# Fitting a minibinder to an Okeania oxidoreductase

The surface this binder covers consists of an exposed strand, a neighbouring helix with hydrophobic side chains, and a loop near the end of the target chain. The target is an NADP-dependent oxidoreductase domain-containing protein from an unclassified Okeania, possibly just one domain of it, and the binder has 68 residues.

Target sequence: MGGIGDIGVSNFNIQHLQLLKHSPPKWNQFEISPFLQRRELVNYCHRQGIQIVAHSPLVKGQKLDTPELITIANNCGCTPAQLLLAWSVHRGFVTIPCSSKREHLQANLDTKEIMLPTEVMQQLDGFEESYATHPQHC

Starting binder: QRYTFTFRPYEGDAEPPEENSVTLLGMPSEEAARAAALRIFKEVFPDLPDDDPLFLSSVEPDPEDANQ

All structures and changes in binding described here come from computation, not from experiment.

At the start, the binder's second strand pairs with the target through backbone hydrogen bonds, from binder Ser21, Thr23 and Leu25 to target Ser10, Gly8 and Asp6, respectively. The binder's first helix and the loop after it rest against target Ile7, Phe12, His16 and Leu20. Each trial makes its replacements in the reference, the best design so far, and is compared with it.

## Valine 22 to threonine, glutamate 43 to arginine

Say we engineer these two replacements into the binder. Is the prediction a gain, a loss or no real change in binding? A loss, so neither is kept.

Val22, on the pairing strand, packs against target Ile7, whereas threonine only grazes Ile7 and its neighbours. In the helix, Glu43 skims target Leu19, and arginine settles against Leu20. Trading a methyl for a hydroxyl beside a hydrophobic residue may be the cost, but the two effects cannot be separated.

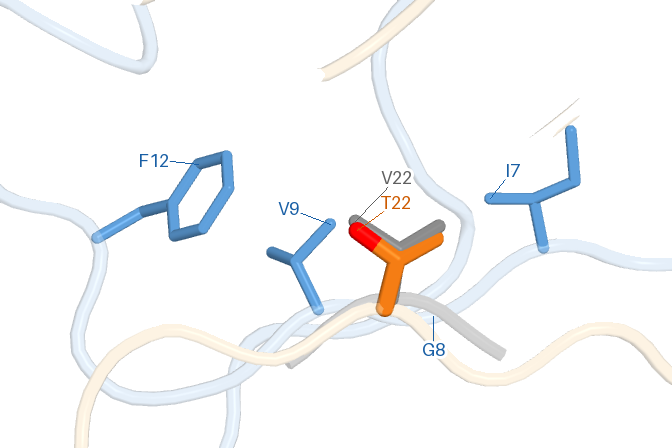
Binder valine 22 (gray) to threonine (orange), with target Ile7, Gly8, Val9 and Phe12 in blue. Only one of the repeated predictions is pictured each time, with dashes for its possible hydrogen bonds; the text goes by what most predictions agree on, which may be fewer bonds.

## Valine 44 to glutamate, phenylalanine 45 to methionine

Is this pair worth making? Probably not: binding is predicted to fall steeply, and the reference stands.

Val44 sits against target Phe12, His16 and Leu20, and Phe45 against His16. The variant has no reliable modelled pose, so its contacts are unknown. Burying a carboxylate in this largely hydrophobic patch is a plausible cause, though losing the aromatic ring could also matter.

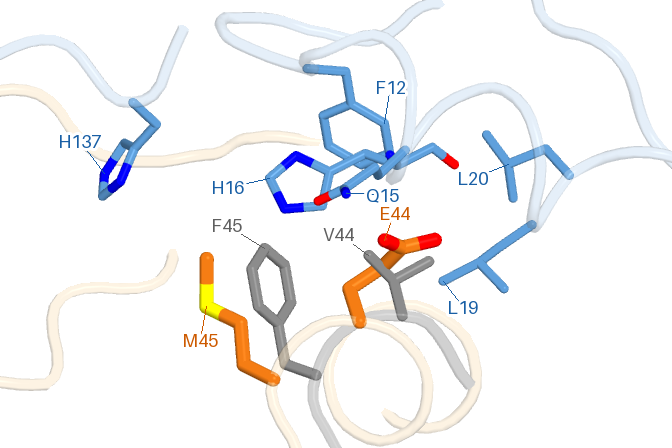
Valine 44 to glutamate and phenylalanine 45 to methionine, with target residues including Phe12, His16 and Leu20.

## Proline 16 to glutamate, glutamate 43 to arginine

Do these replacements help or hurt? They are predicted to help, and together they become the new reference.

In a binder loop, Pro16 just brushes target His137, while the longer glutamate packs against Pro135. Arg43 lies lightly against target Leu19 and Leu20. Elsewhere, binder Val22 picks up target Phe12, and Ser21 loses a side-chain hydrogen bond to target Ser10. The new loop contact may contribute, but Glu16 is not tested alone. Since Arg43 also appears in the first trial, it evidently does not decide the outcome by itself.

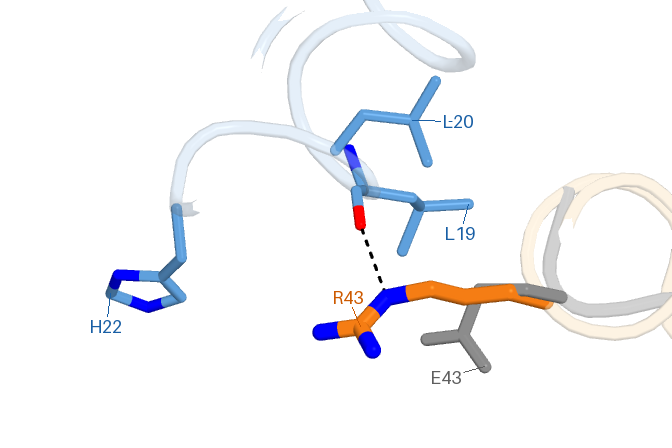
Glutamate 43 to arginine, with target Leu19, Leu20 and His22.

## Glutamate 18 to aspartate, asparagine 20 to proline

Suppose we build in both. Should we expect a gain, a loss or no real change? No real change is predicted, so the reference stays.

Glu18 packs on target His137, but the shorter aspartate makes only glancing contacts. Proline keeps Asn20's packing on target Phe12 and gives up its hydrogen bond to the Asn11 backbone. Meanwhile binder Ser21 regains its bond to Ser10 and Phe45 reaches Phe12, which may offset the losses.

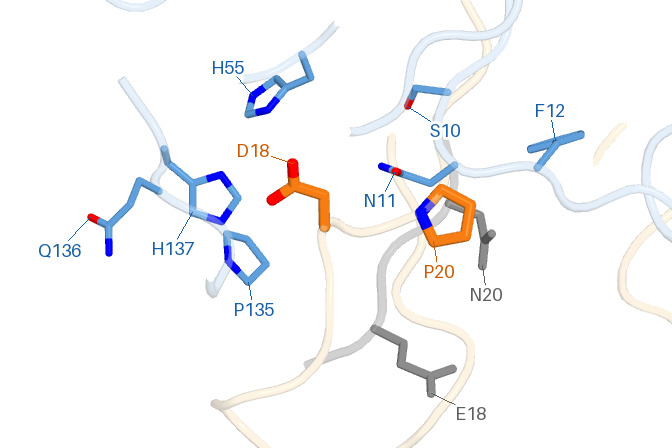
Asparagine 20 to proline and glutamate 18 to aspartate, with target residues including Asn11, Phe12 and His137.

## Proline 17 to isoleucine, glutamate 18 to phenylalanine

Would these larger hydrophobic residues be worth having? Not for binding, where little change is expected, and they are dropped.

At binder position 17, a faint contact with target His137 becomes a faint one with Pro135. Phe18 loses the glutamate's packing on His137 and finds no steady partner. Along with the previous trial, this suggests that the contact from position 18 is dispensable.

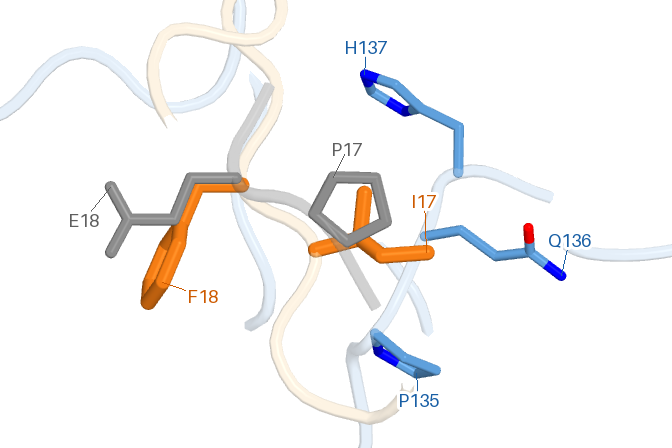
Glutamate 18 to phenylalanine and proline 17 to isoleucine, with target Pro135, Gln136 and His137.

## Arginine 2 to glutamine, phenylalanine 45 to glutamine

Does placing glutamine at both sites help or hurt? It is predicted to hurt, and the reference is unchanged.

Arg2 only skims target Trp27, while Phe45 packs on His16. Neither glutamine holds a contact. Binder Phe41 gains target Phe12 and Ser21 bonds to Ser10 again, but these do not make up the difference. The ring against His16 seems the larger loss, although it is not isolated.

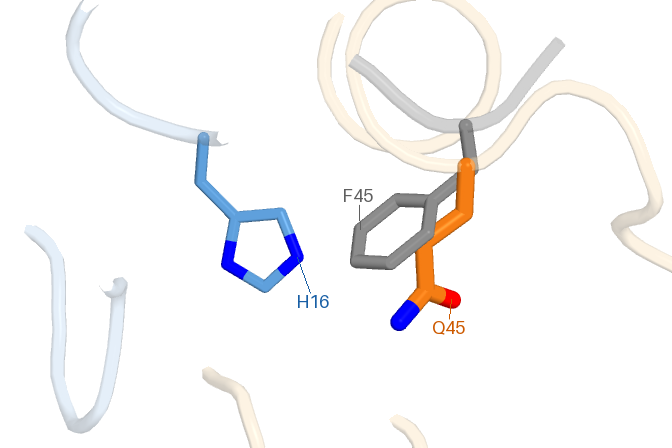
Phenylalanine 45 to glutamine, with target His16.

## Alanine 32 to glutamate

Say we change alanine 32 to glutamate. Gain, loss or no real change? The prediction is no real change, and alanine stays.

Neither side chain at this position in the binder's helix has a steady contact with the target, so the added charge appears to have nothing to engage.

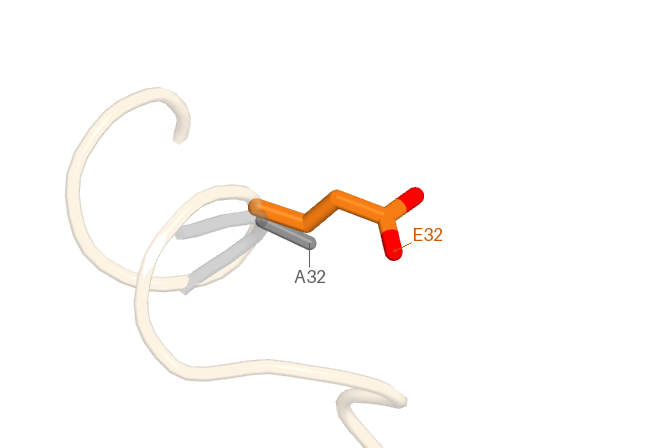
Alanine 32 to glutamate, with no target residue near enough to draw.

## Threonine 23 to isoleucine, alanine 36 to asparagine

Is there a case for this pair? Not on predicted binding, which stays about level, so it is set aside.

Ile23 preserves threonine's backbone bond to target Gly8 and its packing on Trp27, and adds packing on Gly8 and Val9. Both residues are beta-branched, which suits a strand. In the helix, Ala36 packs on target Ile4, which the polar asparagine hardly reaches. Target Phe12 also loses binder Val22 and gains Phe41. These gains and losses may cancel.

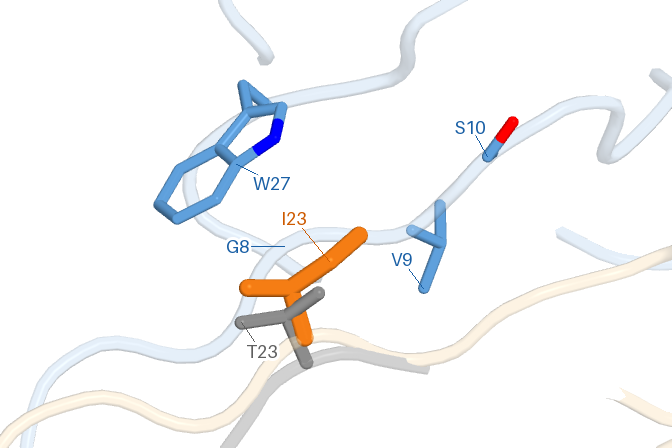
Threonine 23 to isoleucine, with target Gly8, Val9, Ser10 and Trp27.

## Serine 29 to threonine

Does serine 29 to threonine help or hurt? Neither, by the prediction, and it is not carried forward.

This binder loop position makes no lasting contact with the target before or after, so the extra methyl has no evident partner.

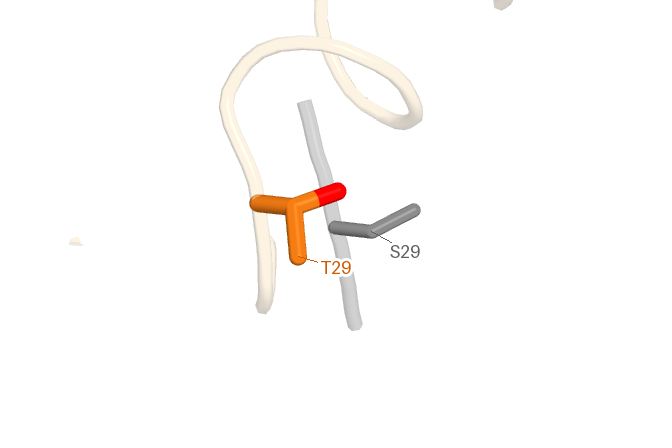
Serine 29 to threonine, with no target residue within drawing range.

## Glutamate 16 to glycine, serine 21 to proline

If we introduce both, does binding rise, fall or hold? It is predicted to fall sharply, and the reference stands.

Glycine removes Glu16's packing on target Pro135. Pro21 retains a backbone hydrogen bond with target Ser10 and packs against it, while binder Ala36 loses target Ile4. Proline has no backbone NH and fits poorly into regular strand pairing, so it may strain this edge. The lost loop contact could contribute too.

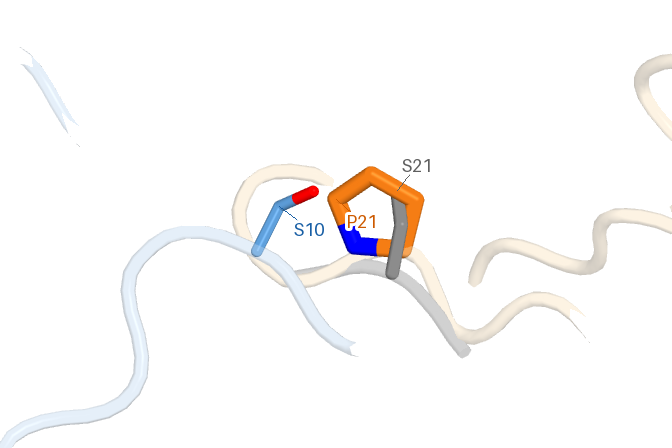
Serine 21 to proline, with target Ser10.

## Proline 9 to glutamine

Is proline 9 to glutamine worth a try? Probably, yes. A gain in binding is predicted, and this design becomes the reference.

Neither residue, on the binder's first strand, touches the target steadily, and binder Ile40 even loses its packing on target Leu20. The contacts do not explain the gain. Restoring a backbone NH might help the binder's own sheet, but that is conjecture.

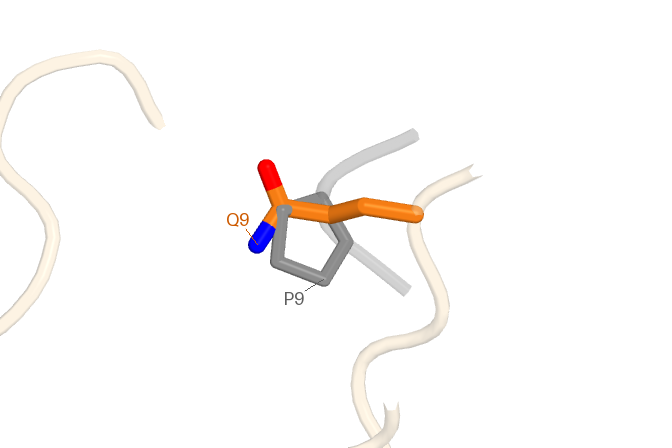
Proline 9 to glutamine, with no target residue close enough to show.

## Leucine 48 to isoleucine, serine 58 to alanine

Do these two help or hurt? Neither is the predicted answer, so the reference stays.

Position 48, in a binder loop, and position 58, on its third strand, have no steady target contacts in either form. Binder Ile40 recovers its packing on target Leu20 without evident benefit.

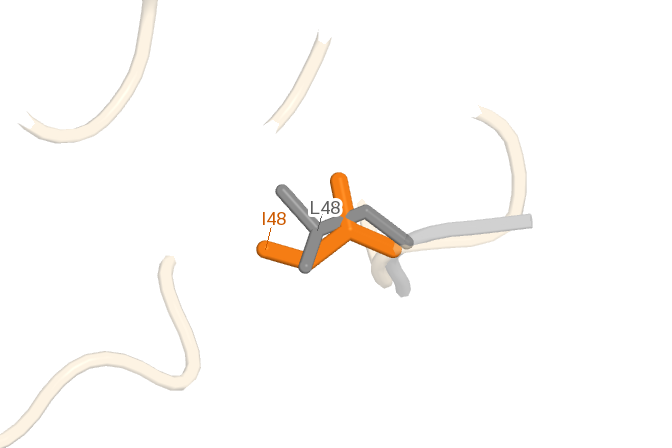
Leucine 48 to isoleucine, with no target residue near enough to appear.

## Glutamate 11 to aspartate, serine 21 to proline

Say we put this pair into the binder. Gain, loss or no real change? A large loss is predicted, and both are discarded.

In the reference, Glu11 merely grazes target Gln136, while Ser21 pairs with the Ser10 backbone. The variant cannot be placed on the target with confidence. Pro21 now features in two large losses with different partners, which makes disrupted strand pairing the likeliest explanation.

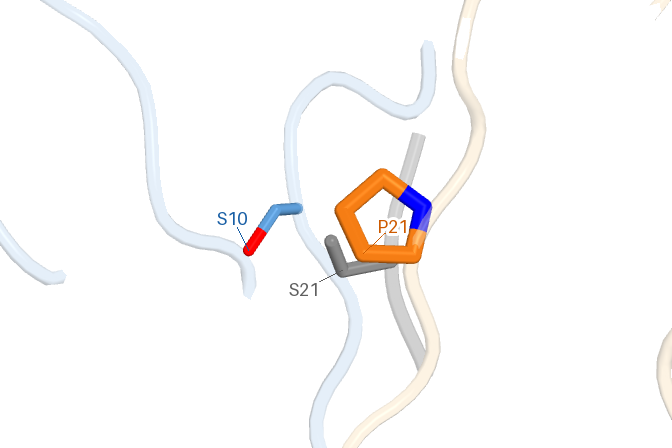
Serine 21 to proline, shown beside target Ser10.

## Valine 22 to serine, phenylalanine 45 to tryptophan

Are these replacements worth making? Probably not, as binding is predicted to weaken. The reference holds.

Val22 packs on target Ile7 and Phe12, whereas serine instead hydrogen-bonds to the Gly8 backbone. Trp45 keeps target His16 and adds Phe12, but the pose shifts. Binder Leu24 gains target Ile7 and Leu25 gains Gly2 and Gly3, while Ala36 loses Ile4 and Val44 loses Phe12. As with threonine, a hydroxyl at position 22 may be a poor substitute for hydrophobic packing, though the bulky tryptophan could also be displacing the helix.

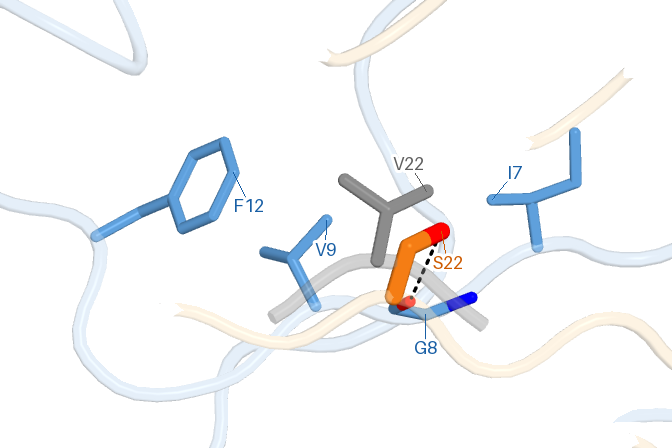
Valine 22 to serine, with target Ile7, Gly8, Val9 and Phe12.

## Alanine 14 to glutamate

Does alanine 14 to glutamate help or hurt? It is expected to do neither, and it is not kept.

Ala14, in a binder loop, has no steady target contact. Glutamate just reaches target Pro135, apparently too lightly to matter.

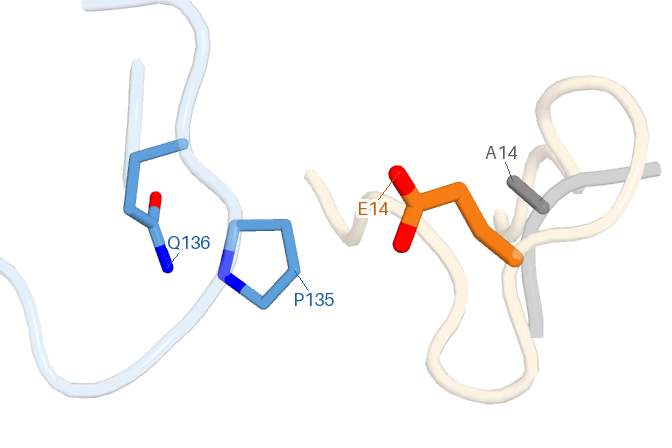
Alanine 14 to glutamate, with target Pro135 and Gln136.

## Glutamine 1 to methionine

Suppose glutamine 1 becomes methionine. Gain, loss or no real change? No real change is predicted, and glutamine remains.

The binder's first residue forms no steady target contact either way. Binder Ile40 again regains target Leu20 with little effect, suggesting that this contact is marginal.

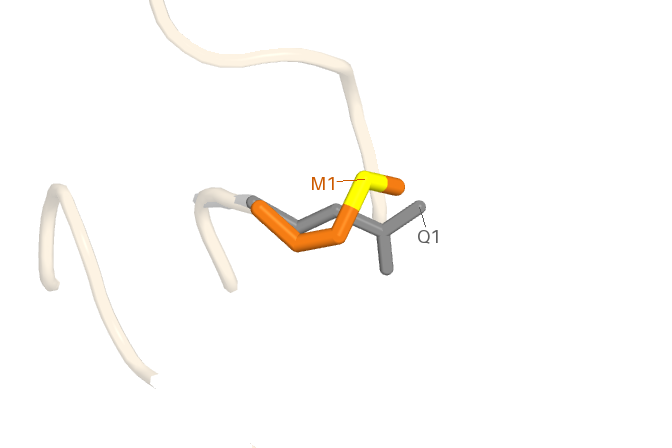
Glutamine 1 to methionine, with no target residue close enough to draw.

## The final design and what the target favors

The best design carries proline 9 to glutamine, proline 16 to glutamate and glutamate 43 to arginine. It is predicted to bind far better than the start, with a confidently modelled interface.

Final binder: QRYTFTFRQYEGDAEEPEENSVTLLGMPSEEAARAAALRIFKRVFPDLPDDDPLFLSSVEPDPEDANQ

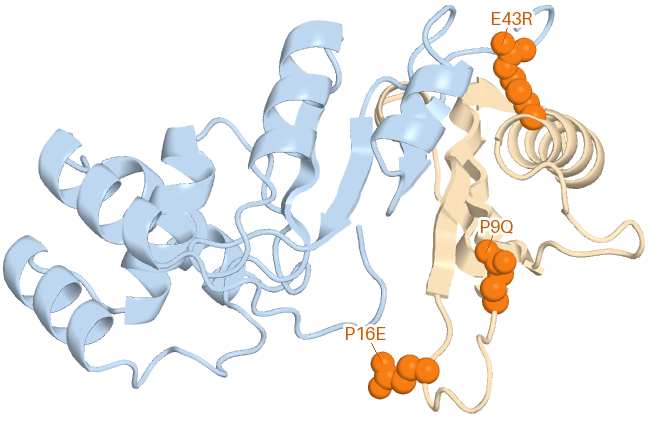
The final complex, with the target pale blue, the binder pale orange and the side chains that differ from the start as orange spheres.

The predictions favor a regular binder strand whose positions 21, 23 and 25 pair with target Ser10, Gly8 and Asp6. Threonine or isoleucine fits at 23, against target Trp27, which Leu25 also covers. They favor hydrophobic side chains beside that strand: binder Val22 on target Ile7 and Phe12, Ile40 on Ile7, Val44 on Phe12, His16 and Leu20, and Phe45 on His16.

At the edges, the favored design has Glu16 against target Pro135 and Arg43 hydrogen-bonded to the Leu19 backbone, though their benefit is seen only jointly. Gln9 is preferred to proline without touching the target, while the other replacements tried solely away from the interface make little difference.

The predictions argue against proline at binder position 21, small polar residues at 22, a negative charge at 44, and exchanging Phe45 for methionine, glutamine or tryptophan. Each of those cautions is an inference from paired replacements.